# Designing a Minibinder Against a DUF3617 Family Protein

How can one small protein cover exposed hydrophobic side chains, satisfy the backbone of a strand edge, and complement a polar sheet face all at once? This is the problem posed by the site on a DUF3617 family protein from the Rhizobium/Agrobacterium group. Every structure and outcome here comes from computer prediction, not from experiment.

Target sequence: MYLKFLAYCVPATLCVVTGANATELPKRQSGLWAFESPDNPFINGSLCVDDTNTHFIDTDVWKGFEQECKTTDSVTDRAAGELRATCHSPATGETKLTLTYDGDFQTRYRYAFVALFTGINGKEDSSSSIVEATFQGECPDDMKPGSRKLRLRPEQ

Starting binder, 65 residues: SKEEEMKKVKEEMMKKFKKFVNKVAGIDSDDDETIVTEEYWAKINPVITQVFNREYQRKLRKILQ

Predicted complex (target, then binder):
Amino acid sequence: MYLKFLAYCVPATLCVVTGANATELPKRQSGLWAFESPDNPFINGSLCVDDTNTHFIDTDVWKGFEQECKTTDSVTDRAAGELRATCHSPATGETKLTLTYDGDFQTRYRYAFVALFTGINGKEDSSSSIVEATFQGECPDDMKPGSRKLRLRPEQ
Amino acid sequence: SKEEEMKKVKEEMMKKFKKFVNKVAGIDSDDDETIVTEEYWAKINPVITQVFNREYQRKLRKILQ
């Protein structure tokens, strides 16, 4: 097969390769990351990261139980960005998500996650979370890459 | 007091979330921490935490009114 890349031509016979490269999510240092949120205790915990889940948010994670999420817009670079998605579920109806983030992704990063629920009855409601992530070092022996340890006790 | 009421709401909501996580992960555990594999995390994803947080924040607002 002779063609492996996308090309776009600009006036006359000149072609400018305007990359169809998708905006890439930042890559995280491999190891254990701890999450803390002052306003969403349900996300607190940790994640074991390696090459298989190095991207800050794996878009496949948005495809959850009875939900389908589709990224609708993104503006990213290596240190900061915004990701938007729309999810549908028979149980919750349509949810519009906005994720903004920044950090070095080597020692720490943070993100803000806003969910707009339109529900089955059309009533809008929203939830937001600010999450700080800090690198902890090597993953513990009982955590495989991709696994999360969720903190399921009330604190404060 | 309002602080005690808010603490009880957090405990209630964390118990509900714990039951949901255990059900999704197929775990029968009372542990304060639960390890969830990548396969099962896809079912819990950030959207689900926002659903629980929405209800939690609603209950807190009722206390603070």

Helix 1 of the binder lies against target Pro41, Phe42, Leu152 and Pro154. A short binder strand pairs with the target around Arg148 and Leu150, helix 2 sits near target Gly146, and helix 3 crosses the sheet bearing target Phe113 and Ser127. Each variant is made from, and compared with, the incumbent, the best design so far.

## The three helices

The first variant combines E38Y and Y56I. Binder Glu38 touches target Gly146, while binder Tyr56 rests on target Pro41 and Phe42. Computationally, the variant binds less favorably than the incumbent. Tyr38 adds a hydrogen bond to target Lys63, but Ile56 no longer reaches Pro41, and helix 1 loses contacts with both Pro41 and Phe42. Thinner coverage of this hydrophobic pair may outweigh the new bond.

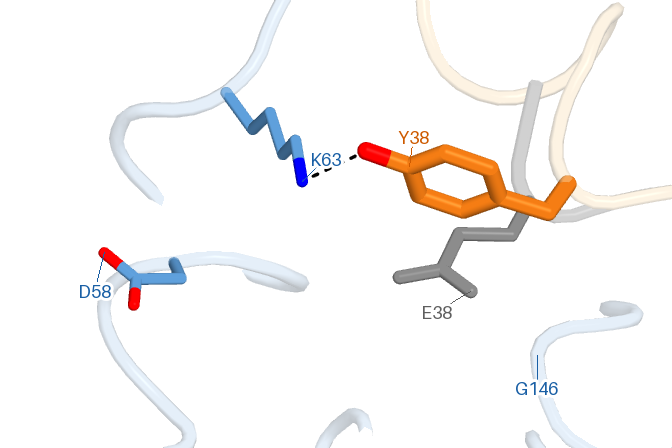
E38Y near target Lys63 and Gly146, with the old side chain gray, the new one orange and target residues blue. Each close-up shows one of several predicted models, with close polar atoms joined by dashes; the text goes by what most predictions agree on, which may be fewer bonds.

E11K and M14R alter helix 1, where Glu11 touches target Pro154 and Met14 packs against target Pro41, Phe42, Leu152 and Pro154. In terms of predicted binding, this is a step backward. Lys11 adds contact with target Glu155. Arg14 hydrogen-bonds to the backbone of target Arg151 but keeps only Leu152 of its nonpolar partners, suggesting that a charge suits this pocket poorly.

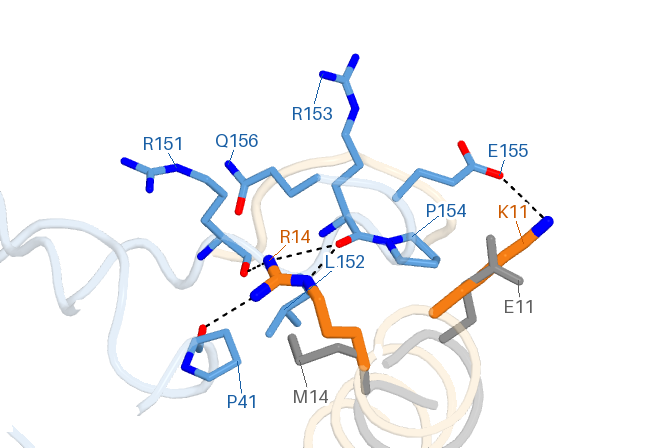
M14R and E11K beside target Pro41, Arg151, Leu152 and Pro154.

Q50S and Y56D change helix 3. Gln50 packs against target Phe113 and Ala115 and hydrogen-bonds to target Ser127 and Ser129; Tyr56 covers the target's Pro41 and Phe42. The binder bearing both is predicted to underperform the incumbent by a wide margin. No reliable pose emerges, so its contacts cannot be read, although shortening one side chain and putting a charge beside a hydrophobic patch could each be costly.

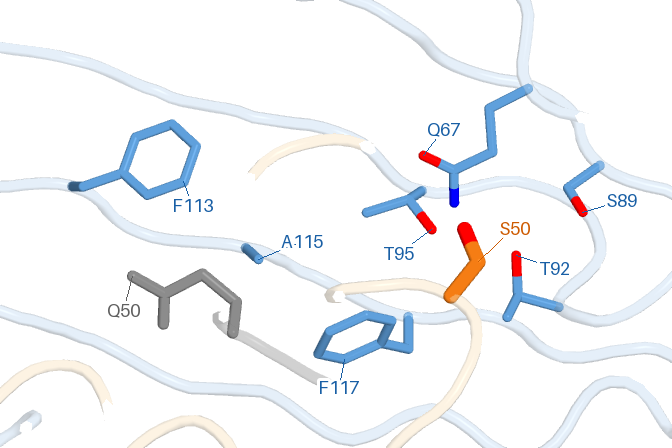
Q50S, laid onto the earlier design's pose, near target Phe113, Ala115 and Phe117.

K10E and W41N replace a binder lysine touching target Pro41, Pro154 and Glu155, and a tryptophan lying on target Arg148 and Leu150. Owing to this pair, the modelled complex strengthens. Asn41 hydrogen-bonds to Arg148 and the backbone of target Gly146, Glu10 bonds to the Glu155 backbone, and the backbone of binder Ile44 also engages Arg148. A small polar residue may let the chain settle around the arginine. This variant becomes the incumbent.

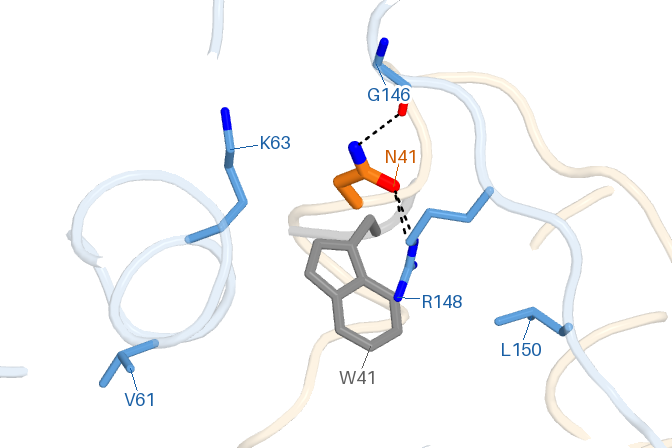
W41N beside target Gly146, Arg148 and Leu150.

## The strand edge and the sheet face

V21W, T34A and E38W come together. Binder Val21 touches target Leu150, Thr34 pairs with that leucine's backbone, and Glu38 meets target Gly146. In comparison to the incumbent, the variant shows a large loss of predicted affinity. Both tryptophans contact Leu150, but Ala34 loses the backbone pairing and binder Asn41 loses its bond to target Arg148. The bulky rings may crowd the strand edge.

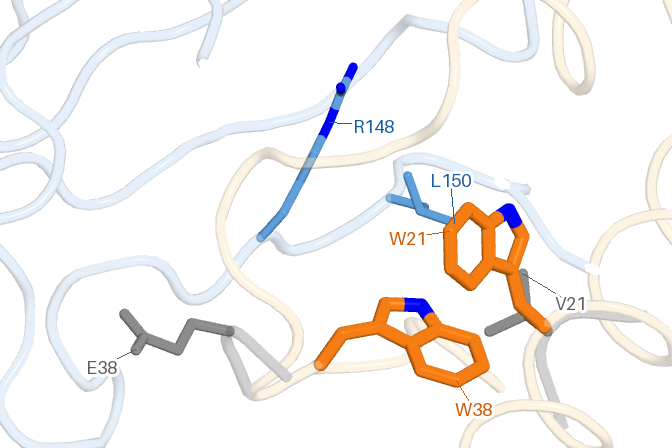
E38W and V21W near target Arg148 and Leu150, with the old binder laid onto the new pose.

M14L and Q50E are conservative in size. Binder Met14 fills the pocket between target Pro41, Phe42 and residues 152 to 154, while Gln50 bonds to target Ser127 and Ser129. The predicted effect on target engagement is an improvement. Leu14 keeps the same partners, and Glu50 adds hydrogen bonds to target Asn40 and the Ser128 backbone. Leucine's lower flexibility and the carboxylate's ability to accept hydrogen bonds could both contribute. Both substitutions pass into the new incumbent.

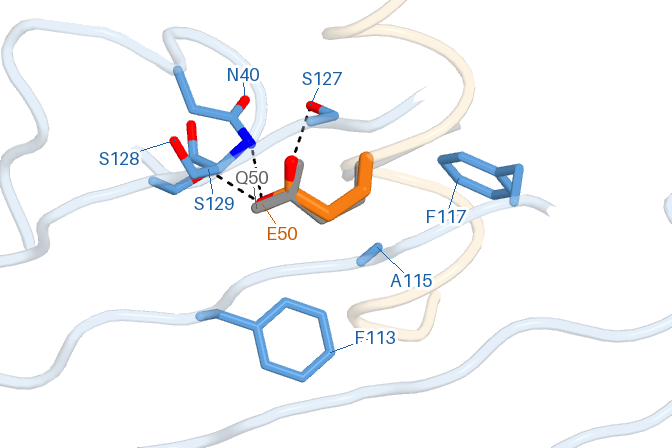
Q50E among target Asn40, Phe113, Ser127, Ser128 and Ser129.

L14V and E50K revisit the pocket leucine and the serine-binding glutamate. Computationally, this binder compares unfavorably with the incumbent. Val14 loses target Phe42, and Lys50 gives up the serines for the backbone of target Val61. Valine is probably too short, and lysine cannot accept hydrogen bonds as glutamate does.

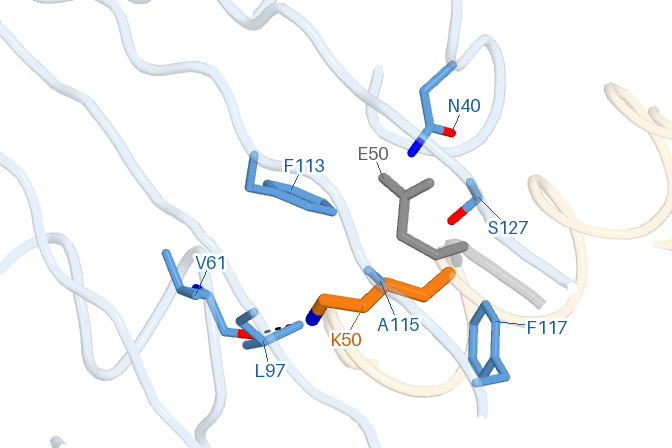
E50K near target Asn40, Val61, Phe113 and Ser127.

L14I and E50T put β-branched residues in place of the same leucine and glutamate. For predicted binding, the pair is a setback. Ile14 retains all of leucine's partners, whereas Thr50 keeps only contact with target Phe113 and a backbone hydrogen bond to target Ser127. Threonine's short reach is the more visible explanation, though isoleucine is also less favorable in a helix.

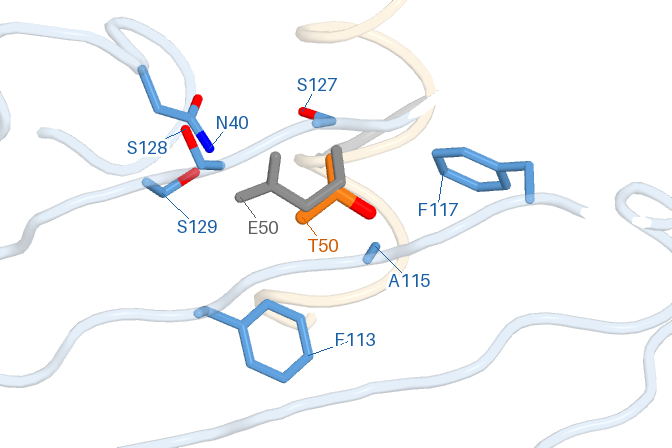
E50T against target Phe113 and Ser127 to Ser129.

T34E and T49L replace two binder threonines, one paired with the backbone of target Leu150 and the other resting on target Phe42 and Ile43. The modelled variant performs far below the incumbent. The binder shifts, both new residues make only glancing contact, and backbone pairing with target Leu150 and Leu152 disappears. Threonine favors strands, so its removal at position 34 may loosen the pairing.

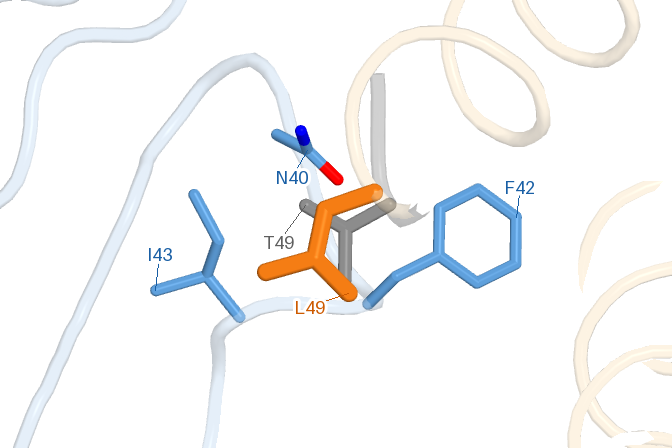
T49L beside target Asn40, Phe42 and Ile43.

## The hydrophobic patch and its rim

L14E and V21M change the binder leucine in the pocket at target Pro41 and Phe42, and the valine on target Leu150. With these substitutions, the predicted complex weakens sharply. Glu14 forms a salt bridge with target Arg153 but abandons Pro41, Phe42 and Pro154, and Met21 finds no stable partner. As with arginine at position 14, a polar bond seems poor compensation for lost nonpolar packing.

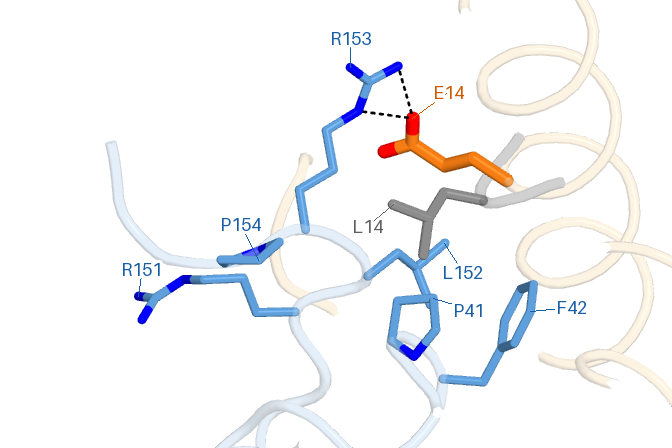
L14E among target Pro41, Phe42, Leu152, Arg153 and Pro154.

L14M and N41W restore two starting residues, replacing the pocket leucine and the asparagine bonded to target Gly146 and Arg148. Relative to the incumbent, computed affinity falls. Met14 touches the same residues as leucine. Trp41 packs against target Ile43, Arg148 and Leu150, but the asparagine's hydrogen bonds vanish, as does the bond from binder Ile44 to Arg148. This suggests that polar fit matters more than bulk at position 41.

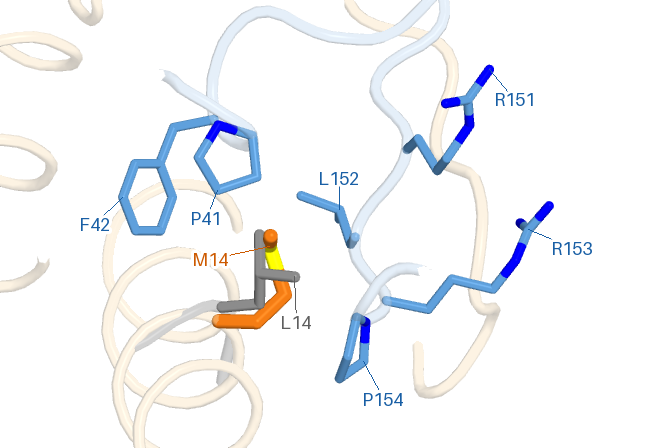
L14M between target Pro41, Phe42 and Leu152.

F17L, E38V and A42L are combined next. Binder Phe17 spans target Phe42 and Leu152, Glu38 touches target Gly146, and Ala42 grazes target Gly64. Predicted target engagement is greatly reduced. The pose shifts, Leu17 trades Leu152 for target Leu150, and neither Val38 nor Leu42 holds a contact. Removing the aromatic ring may unseat helix 1, though the helix 2 changes could also be responsible.

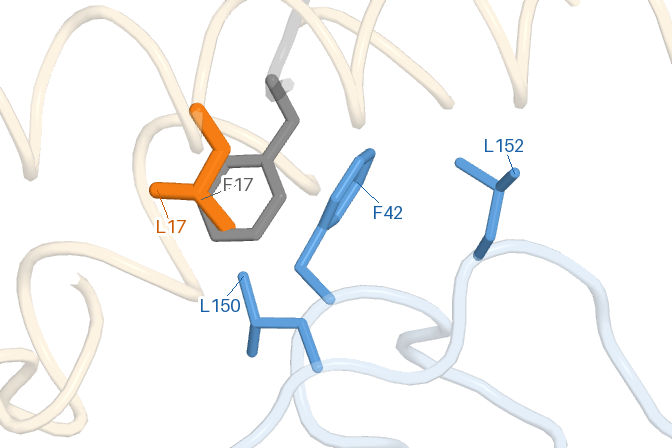
F17L near target Phe42, Leu150 and Leu152.

## The approach to helix 3

E38P, V47K and T49I replace binder residues touching, respectively, target Gly146, target Phe65 and Leu97, and target Phe42 and Ile43. Computationally, the variant binds more favorably than the incumbent. Lys47 forms a salt bridge with target Glu68 and a backbone hydrogen bond with target Lys63, while still packing against Phe65. Pro38 adds contact with target Lys144 and may stiffen the start of helix 2; Ile49 makes only light contact. The lysine offers the clearest explanation, but its effect is not isolated. All three are carried forward in the new incumbent.

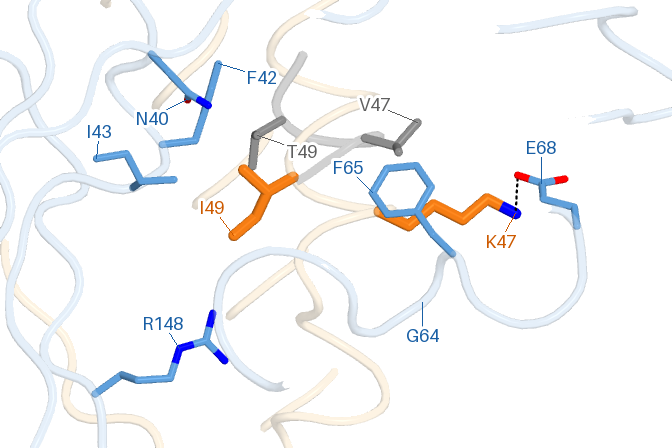
V47K and T49I with target Phe42, Gly64, Phe65 and Glu68.

F17M and N45Y replace the binder's ring on target Phe42 and Leu152 and a loop asparagine touching target Lys63. In predicted binding, this is a step down. Met17 keeps both partners, while Tyr45 turns toward target Arg148 and Leu150 and bonds to the Phe42 backbone. Binder Ile44 loses its bond to Arg148, so the tyrosine may disturb the loop.

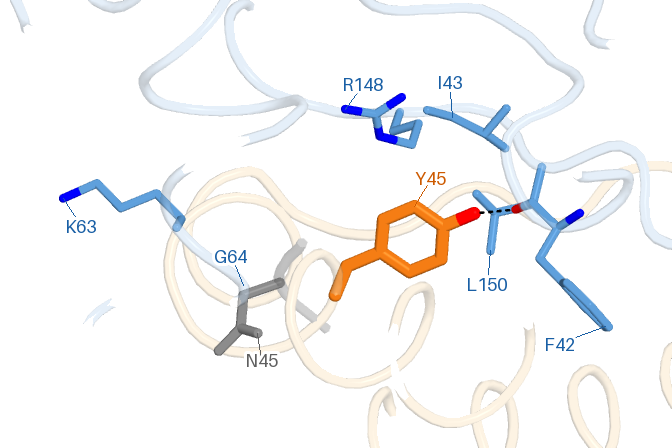
N45Y among target Phe42, Lys63, Arg148 and Leu150.

K47V, I49S and N53M all lie in helix 3. Lys47 pairs with target Glu68, Ile49 brushes target Phe42, and Asn53 bonds to the backbone of target Ser128. This binder is predicted to fall far short of the incumbent. Val47 and Ser49 scarcely reach the target, and Met53 packs against target Asp39, Asn40, Phe42 and Ser127 without a hydrogen bond. Losing two polar anchors together plausibly explains the drop.

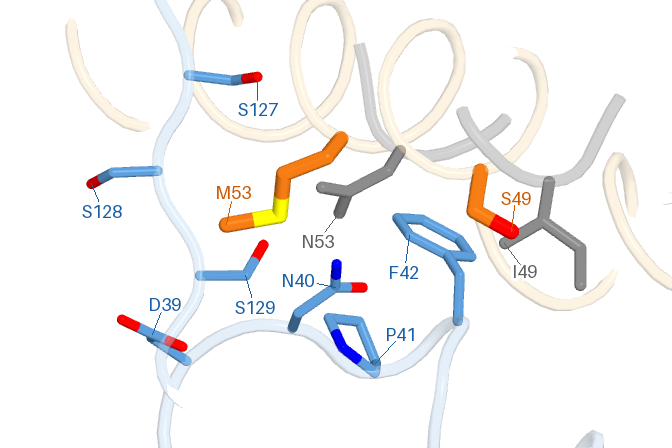
N53M and I49S near target Asp39, Asn40, Phe42 and Ser128.

## The flanks of the interface

F17M now accompanies R61Y. Binder Phe17 lies on target Phe42 and Leu152, and Arg61 forms a salt bridge with target Asp125 and bonds to the Ser126 backbone. The pair weakens the modelled complex. Met17 again keeps its partners, but Tyr61 makes no lasting contact. The lost salt bridge is a likely cost, and methionine may also pack less snugly than the ring.

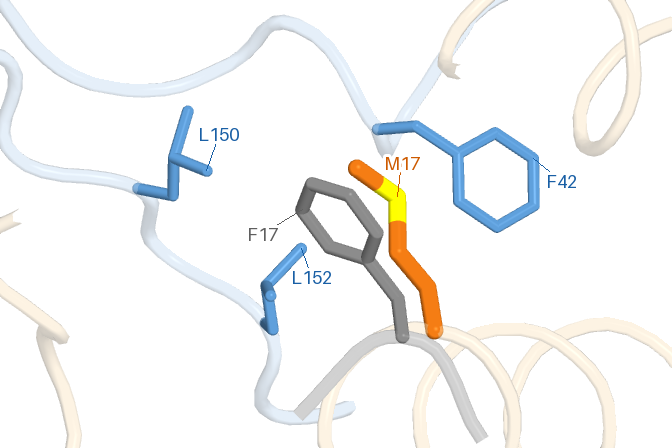
F17M beside target Phe42, Leu150 and Leu152.

E10K, L14M and N41Q replace the binder's glutamate on target Pro41 and Pro154, its pocket leucine, and its asparagine bonded to target Gly146 and Arg148. Compared with the incumbent, the variant loses predicted affinity. Lys10 loses Pro154, and Met14 loses target Arg153. Gln41 keeps the Gly146 bond, but neither it nor binder Ile44 bonds to Arg148, hinting that one extra methylene upsets the geometry.

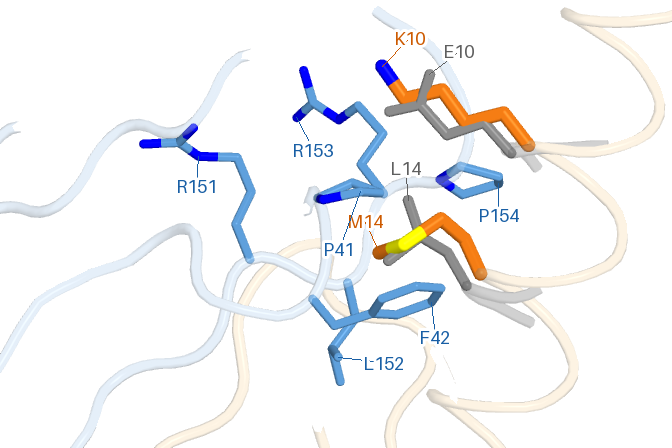
L14M and E10K near target Pro41, Phe42, Arg153 and Pro154.

D32L and I44M alter binder loops. Asp32 pairs with the backbone of target Leu152 and touches target Arg153, while Ile44 packs against and bonds to target Arg148. Their predicted effect is reduced target engagement. Leu32 preserves the contacts but removes a negative charge beside Arg153, and Met44 disengages. Either change could weaken the hold on this basic segment.

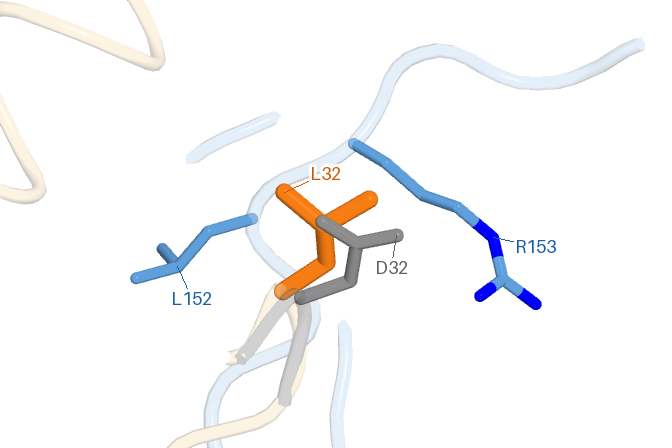
D32L beside target Leu152 and Arg153.

## What the target asks of a binder

The best design carries K10E, M14L, E38P, W41N, V47K, T49I and Q50E. It has a confidently modelled interface and is predicted to bind far better than the starting design.

Its sequence: SKEEEMKKVEEEMLKKFKKFVNKVAGIDSDDDETIVTPEYNAKINPKIIEVFNREYQRKLRKILQ

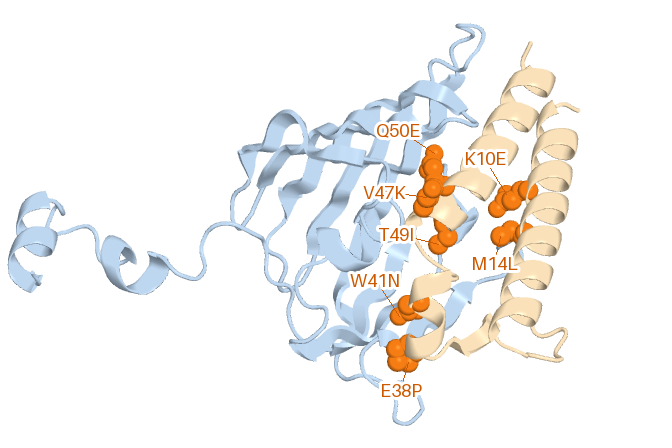
The whole final complex, with the target pale blue, the binder pale orange and side chains that differ from the start as orange spheres.

Because substitutions always come in groups, each preference is an inference. The predictions favor nonpolar cover over target Pro41, Phe42 and Leu152, supplied by binder Leu14, Phe17 and Tyr56. They also favor intact backbone pairing through binder Asp32, Thr34 and Val36, with Asn41 and the Ile44 backbone holding target Arg148.

Along helix 3, the favored chemistry is polar: binder Lys47 for target Glu68, Glu50 for target Ser127, Asn53 for the target Ser128 backbone, and arginines at 54, 58 and 61 for target Asp125. Binder Glu10, Pro38 and Ile49 belong to favored combinations, but their own contributions are less clear.

The predictions disfavor a charge at binder position 14, a short or positive side chain at 50, loss of the aromatic rings at 17 and 56, and large rings at 21, 38, 41 or 45. New contacts seldom appear to repay disruption of the strand pairing or the hydrophobic patch.